# Nanobody mutants against an olive S-protein homolog

The target is the S-protein homolog of Olea europaea subsp. europaea.

Target sequence: MGYKPIVYSKKFNINFVNDLSNPITVRCLRGDWTARTGVPPHGGVAQFSFDCKDRDKPPILAQMYTVDSYYDLSVDIDIQKGCKDCAERGCFWSVRQDGLYQLINGKWVKVGYWDPDR

Starting nanobody, numbered sequentially along the chain: EVQLVESGGGQVETGGSLRLSCQASGSISSMLETAWFRQRPGKEREFVATILRQNDRITYGSSVKGRFTISRDNAKSTVYLQMNSLKPEDTAVYYCYALLRRRESWGQGTQVTVSS

All structures and binding outcomes described here are computed predictions, not measurements.

## L52V and R101Y

Binder Leu52 (CDR2) rests against target Pro59 and Asp76. Binder Arg101 (CDR3) forms a salt bridge with target Asp117 and a backbone hydrogen bond to Gln63. According to the prediction, this mutant binds worse than the starting design, which remains the parent sequence. Its placement is uncertain, so the effects of a shorter side chain and a lost charge cannot be separated.

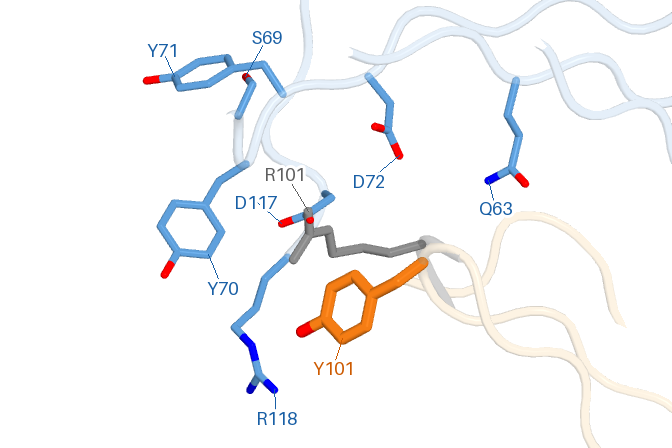
R101Y near target Gln63, Tyr70 and Asp117, with the old side chain gray, the new one orange and target residues blue. These views use one predicted model apiece and draw its polar contacts as dashes; the discussion ignores those that don't recur across predictions.

## L32F, T50S and L52M

Binder Leu32 (CDR1) lies against target Leu61, while in CDR2 Thr50 grazes target Pro59 and Leu52 meets Pro59 and Asp76. These mutations are predicted to impair binding and are dropped. No reliable binding mode emerges. Both leucine replacements are hydrophobic, so shape may matter as well as hydrophobicity.

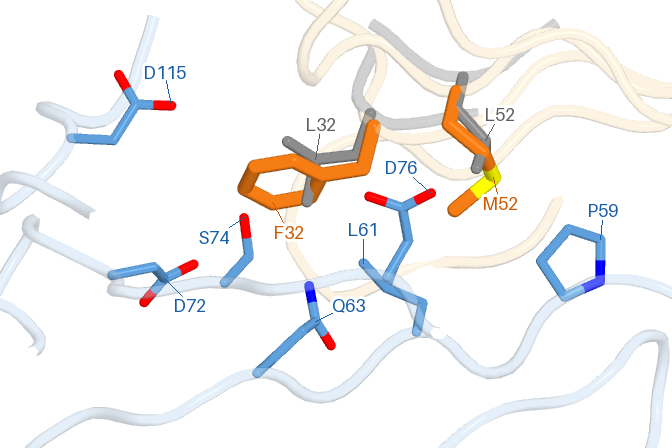
L32F and L52M near target Pro59, Leu61 and Asp76.

## S30A, Y97L and R101L

Binder Ser30 (CDR1) contacts target Arg118, Tyr97 (CDR3) brushes target Leu29 and Gly31, and Arg101 engages target Gln63 and Asp117. With these mutations, the predicted hold on the target loosens greatly, and the parent sequence stays. The complex is poorly defined. All the new side chains are nonpolar, which may suit the charged end of the target chain badly.

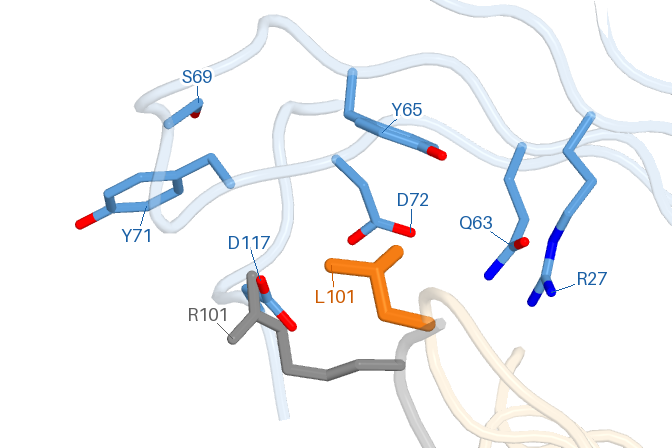
R101L near target Gln63, Asp72 and Asp117.

## T50Y, L52F and Y97W

Binder Thr50 and Tyr97 only skim the target, at Pro59 and at Leu29 and Gly31 respectively, while Leu52 sits against target Pro59 and Asp76. The mutant is predicted to bind worse than the parent sequence and is discarded. Its orientation is unresolved. Every mutation adds aromatic bulk, so crowding is a possible cause.

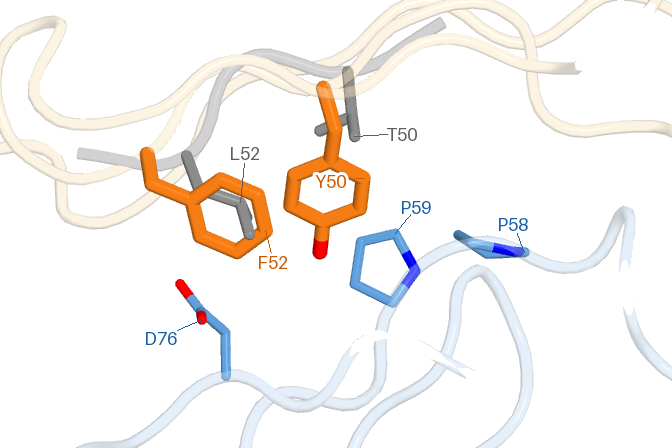
L52F and T50Y near target Pro58, Pro59 and Asp76.

## L52Y, R57Y and T59P

In binder CDR2, Leu52 and Thr59 touch target Pro59, and both Leu52 and Arg57 reach target Asp76, the latter through a salt bridge. The combination is expected to impair binding severely and is not kept. No dependable structure results. Tyrosine cannot replace the charge of Arg57, and proline may distort the binder's backbone.

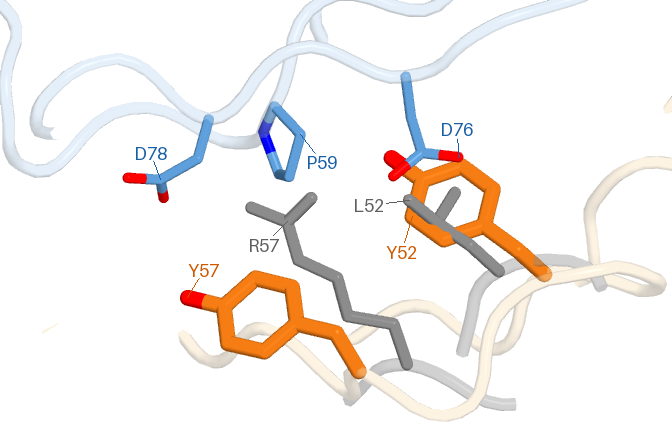
L52Y and R57Y near target Pro59, Asp76 and Asp78.

## S30N, Y97N and R103Y

Binder Ser30 meets target Arg118, Tyr97 lightly contacts target Leu29 and Gly31, and Arg103 (CDR3) has no lasting partner on the target. With these mutations, the modelled hold loosens sharply, leaving the parent sequence in place. The mutant has no clear docking position, and the sparse original contacts do not explain so large a loss.

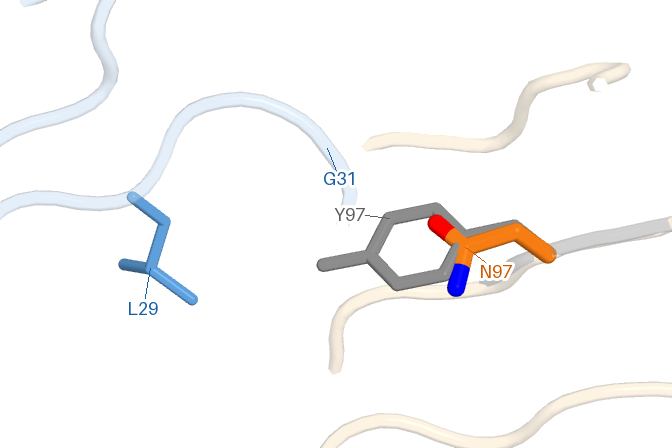
Y97N near target Leu29 and Gly31, with the mutant laid onto the parent's pose.

## L52K, T59N and L99W

Binder Leu52 lies by target Pro59 and Asp76, Thr59 by target Pro59, and Leu99 (CDR3) against target Leu29. According to the prediction, this mutant binds far worse than the parent sequence, which is retained. The geometry is uncertain. Polar groups may suit the target's proline poorly, or tryptophan may be too large for the strand surface.

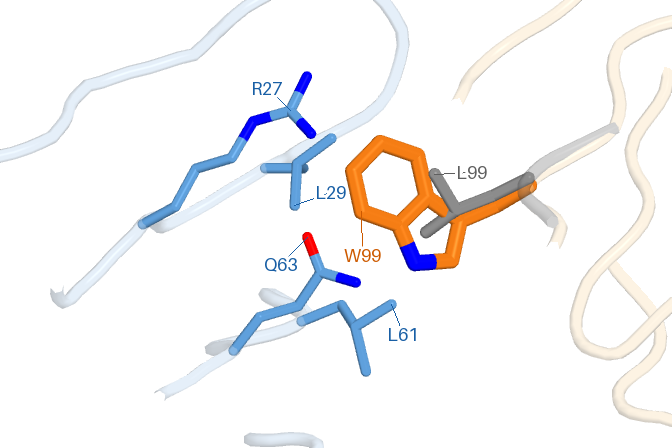
L99W near target Arg27, Leu29 and Leu61, with the mutant laid onto the parent's pose.

## S30K and E33Y

In binder CDR1, Ser30 touches target Arg118, while Glu33 makes no persistent contact. The pair is predicted to improve binding, and this mutant becomes the parent sequence. Lys30 keeps the contact with target Arg118 and adds a hydrogen bond to its backbone, and Tyr33 settles against target Leu61. The reach of lysine and the covering of a hydrophobic strand residue by a ring may both contribute.

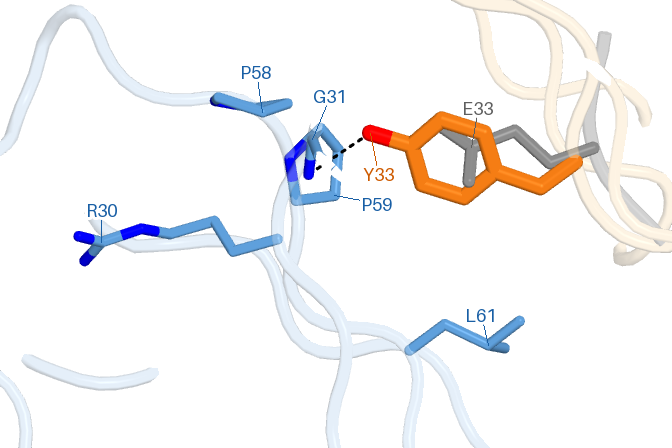
E33Y near target Pro58, Pro59 and Leu61.

## Y33F, L99M and L100F

Binder Tyr33 covers target Leu61, Leu99 meets target Leu29, and Leu100 (CDR3) is marginally in contact with target Asp117. With these mutations, the predicted hold loosens greatly, and none is carried forward. The mutant cannot be placed reliably. The lost hydroxyl or the altered shapes could be responsible, even though the substitutions look conservative.

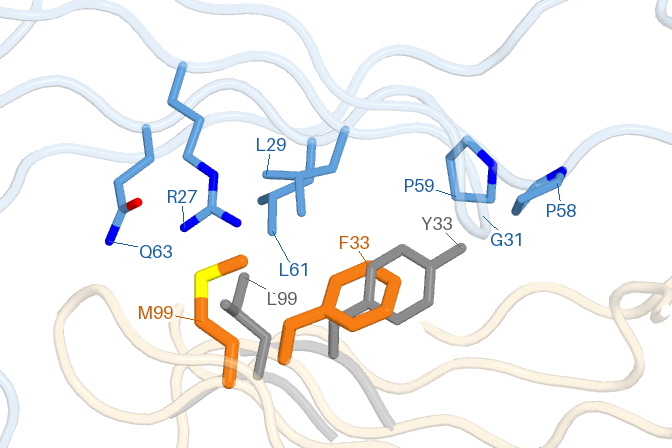
L99M and Y33F near target Arg27, Leu29 and Leu61.

## R101Y

In the current parent sequence, binder Arg101 lies against target Tyr70 and Asp117 and hydrogen-bonds to Gln63 through its backbone. The mutant is predicted to bind worse and is set aside. Tyr101 preserves the Gln63 bond and the Asp117 contact but loses Tyr70. In this pose, a neutral ring beside an aspartate seems a poorer match than arginine.

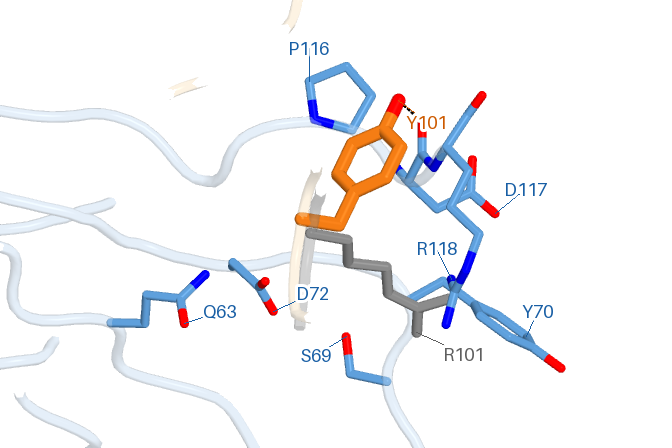
R101Y near target Gln63, Tyr70 and Asp117.

## R57K, Y97F and R101L

Binder Arg57 pairs with target Asp76, Tyr97 skims target Leu29 and Gly31, and Arg101 contacts target Gln63, Tyr70 and Asp117. These mutations are expected to impair binding substantially, so the parent sequence stands. No trustworthy arrangement is found. Both mutants containing Leu101 fare very poorly, though each carries other changes that could account for this.

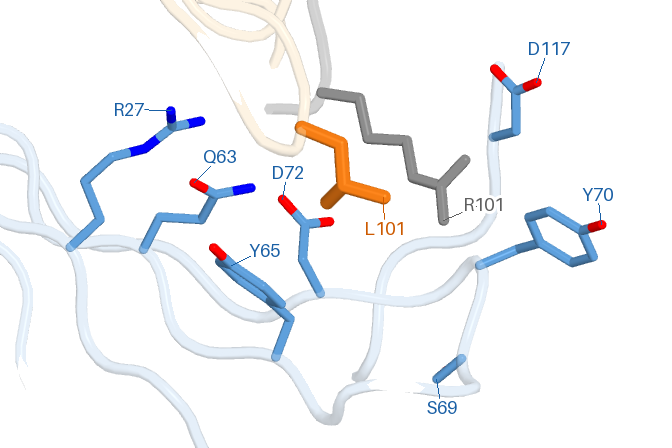
R101L near target Gln63, Tyr70 and Asp117.

## I28V and N55G

Neither binder Ile28 (CDR1) nor Asn55 (CDR2) contacts the target consistently. With this pair, the computed hold loosens, and the parent sequence is kept. Val28 and Gly55 also lack stable partners, so the contacts do not explain the result.

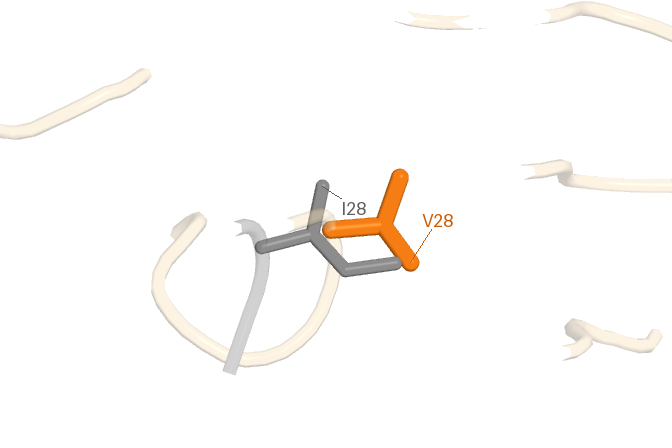
I28V, with no target residue close enough to be drawn.

## L32Q, R53K and R102W

Binder Leu32 rests on target Leu61, and Arg53 (CDR2) forms a salt bridge with target Asp115. Binder Arg102 (CDR3) pairs with target Asp72, lies against Tyr65, and makes hydrogen bonds involving its own backbone (to Arg27) and that of target Ser69. According to the prediction, this mutant binds far worse than the parent sequence and is dropped. Its binding mode is undetermined. Glutamine may weaken the hydrophobic contact, and tryptophan cannot reproduce the charge pairing of Arg102.

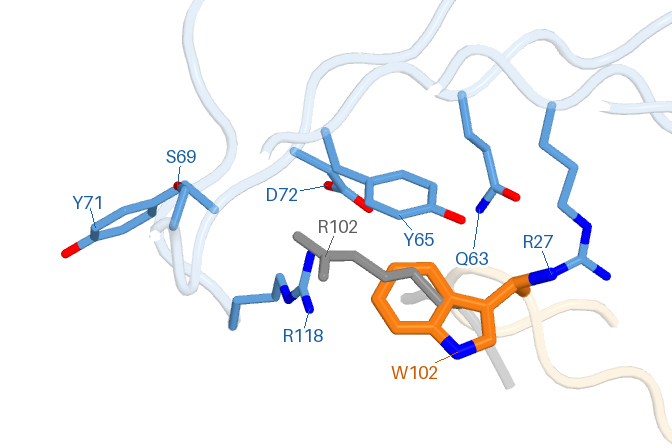
R102W near target Arg27, Tyr65, Ser69 and Asp72.

## T50E, N55G and R101Y

Binder Thr50 grazes target Pro58 and Pro59, Asn55 has no steady partner, and Arg101 contacts target Gln63, Tyr70 and Asp117. The combination is predicted to improve binding greatly and becomes the parent sequence.

The pose shifts. Tyr101 retains the backbone bond to target Gln63, nestles against Tyr70 and Tyr71, and hydrogen-bonds to the Tyr70 backbone. Glu50 still only skims the prolines, and Gly55 remains free. Binder Leu32 gains target Gln63 and Ser74, and framework Phe47 takes over target Gly31 from Phe37 while leaving Lys57. Binder Arg53 loses its salt bridge to target Asp115.

The shift plausibly lets Tyr101 use the target's aromatic loop. R101Y alone and N55G with I28V were both unfavorable, so the gain appears to depend on context. T50E is not tested alone and cannot be given the credit.

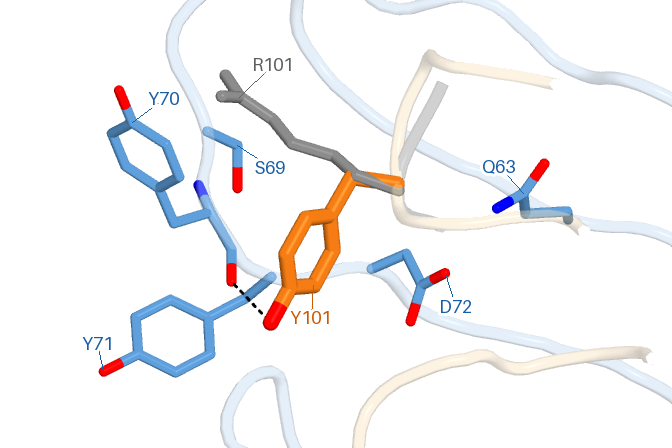
R101Y near target Gln63, Tyr70 and Tyr71, with the old binder laid onto the new pose.

## T59P

Binder Thr59 lies against the target loop at Pro58 and Pro59. With T59P, the predicted hold loosens greatly, and threonine is retained. The complex is no longer well defined. Proline removes the backbone amide hydrogen and restricts the chain, which may deform this end of CDR2, consistent with the earlier mutant containing T59P.

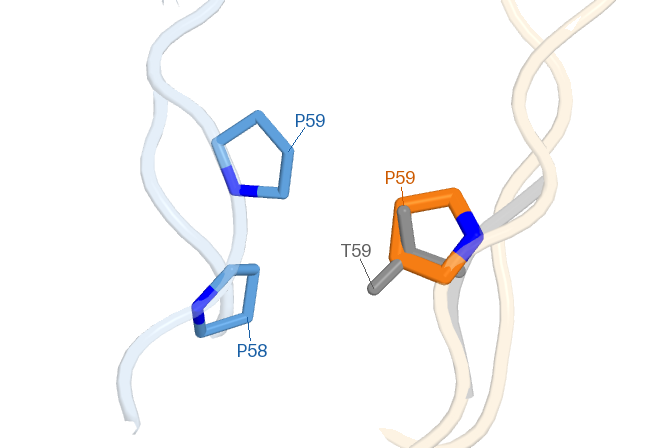
T59P near target Pro58 and Pro59, with the mutant laid onto the parent's pose.

## L52V

Binder Leu52 now contacts target Leu61 and Asp76. According to the prediction, the L52V mutant binds better than the parent sequence, which it replaces. Val52 keeps Leu61 and releases Asp76. Binder Lys30 gains a backbone hydrogen bond to target Arg118, which Leu32 now also touches. Binder Arg53 trades a salt bridge with target Asp72 and contact with Pro116 for a hydrogen bond to Ser74, and Thr59 leaves target Pro59.

The smaller side chain may let neighboring residues settle while withdrawing a nonpolar group from a carboxylate. Any such benefit may be specific to this pose, since L52V with R101Y was unfavorable in the starting design.

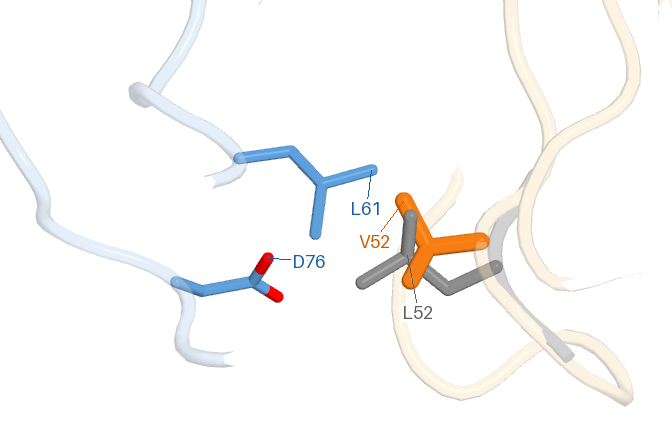
L52V near target Leu61 and Asp76.

## Y33D and R53A

Binder Tyr33 covers target Leu29 and Leu61, and Arg53 hydrogen-bonds to target Ser74. The pair is expected to impair binding severely and is not adopted. No convincing complex forms in the model. Aspartate would bring charge to a hydrophobic patch, and alanine cannot make a side-chain hydrogen bond, so either could contribute.

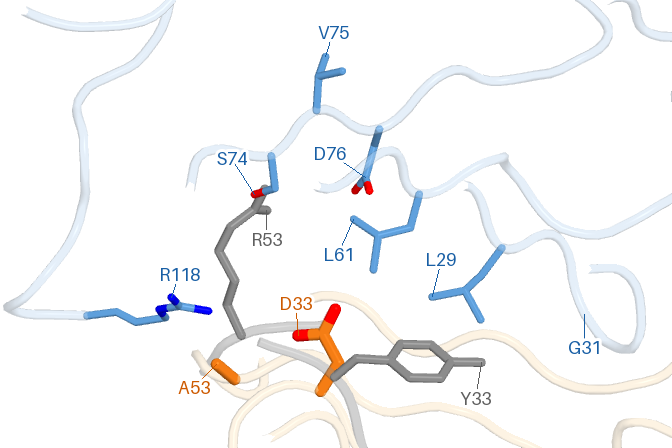
Y33D and R53A near target Leu29, Leu61 and Ser74, with the mutant laid onto the parent's pose.

## The resulting design

The best design carries S30K, E33Y, T50E, L52V, N55G and R101Y. It is predicted to bind far better than the starting nanobody, with a confidently modelled interface.

Final sequence: EVQLVESGGGQVETGGSLRLSCQASGSISKMLYTAWFRQRPGKEREFVAEIVRQGDRITYGSSVKGRFTISRDNAKSTVYLQMNSLKPEDTAVYYCYALLYRRESWGQGTQVTVSS

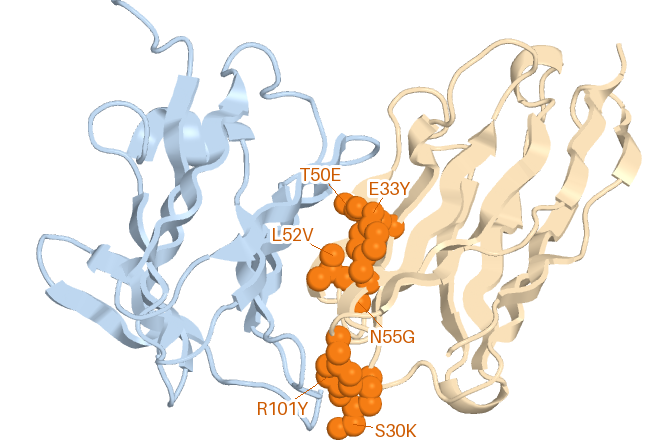
The final complex, with the target pale blue, the binder pale orange and side chains that differ from the start as orange spheres.

## What the predictions favor against this target

The predictions favor hydrophobic cover for the target's strand face. Binder Leu32, Tyr33 and the compact Val52 gather around target Leu61, with Tyr33 also reaching Leu29 and Leu99 lying against Arg27. Framework Phe47 meets target Gly31, Asp32 and Pro58, the last also contacted by binder Thr59.

Long basic side chains are favored around this patch. Binder Lys30 forms a salt bridge with target Asp117 and hydrogen bonds with Pro116 and Arg118, Arg57 pairs with target Asp76, and Arg53 bonds to target Ser74. In CDR3, the backbones of residues 101 and 102 bond to target Gln63 and Arg27, and Arg102 also contacts target Tyr65 and Val67. Tyrosine is favored at 101 when the pose brings it against target Tyr70 and Tyr71.

The clearest thing to avoid is proline at binder position 59. On the weaker evidence of combined mutations, the predictions also disfavor polar replacements at 32 and 33, larger residues at 52 and 99, leucine at 101, and replacement of Tyr97 or of the arginines at 53, 57 and 102.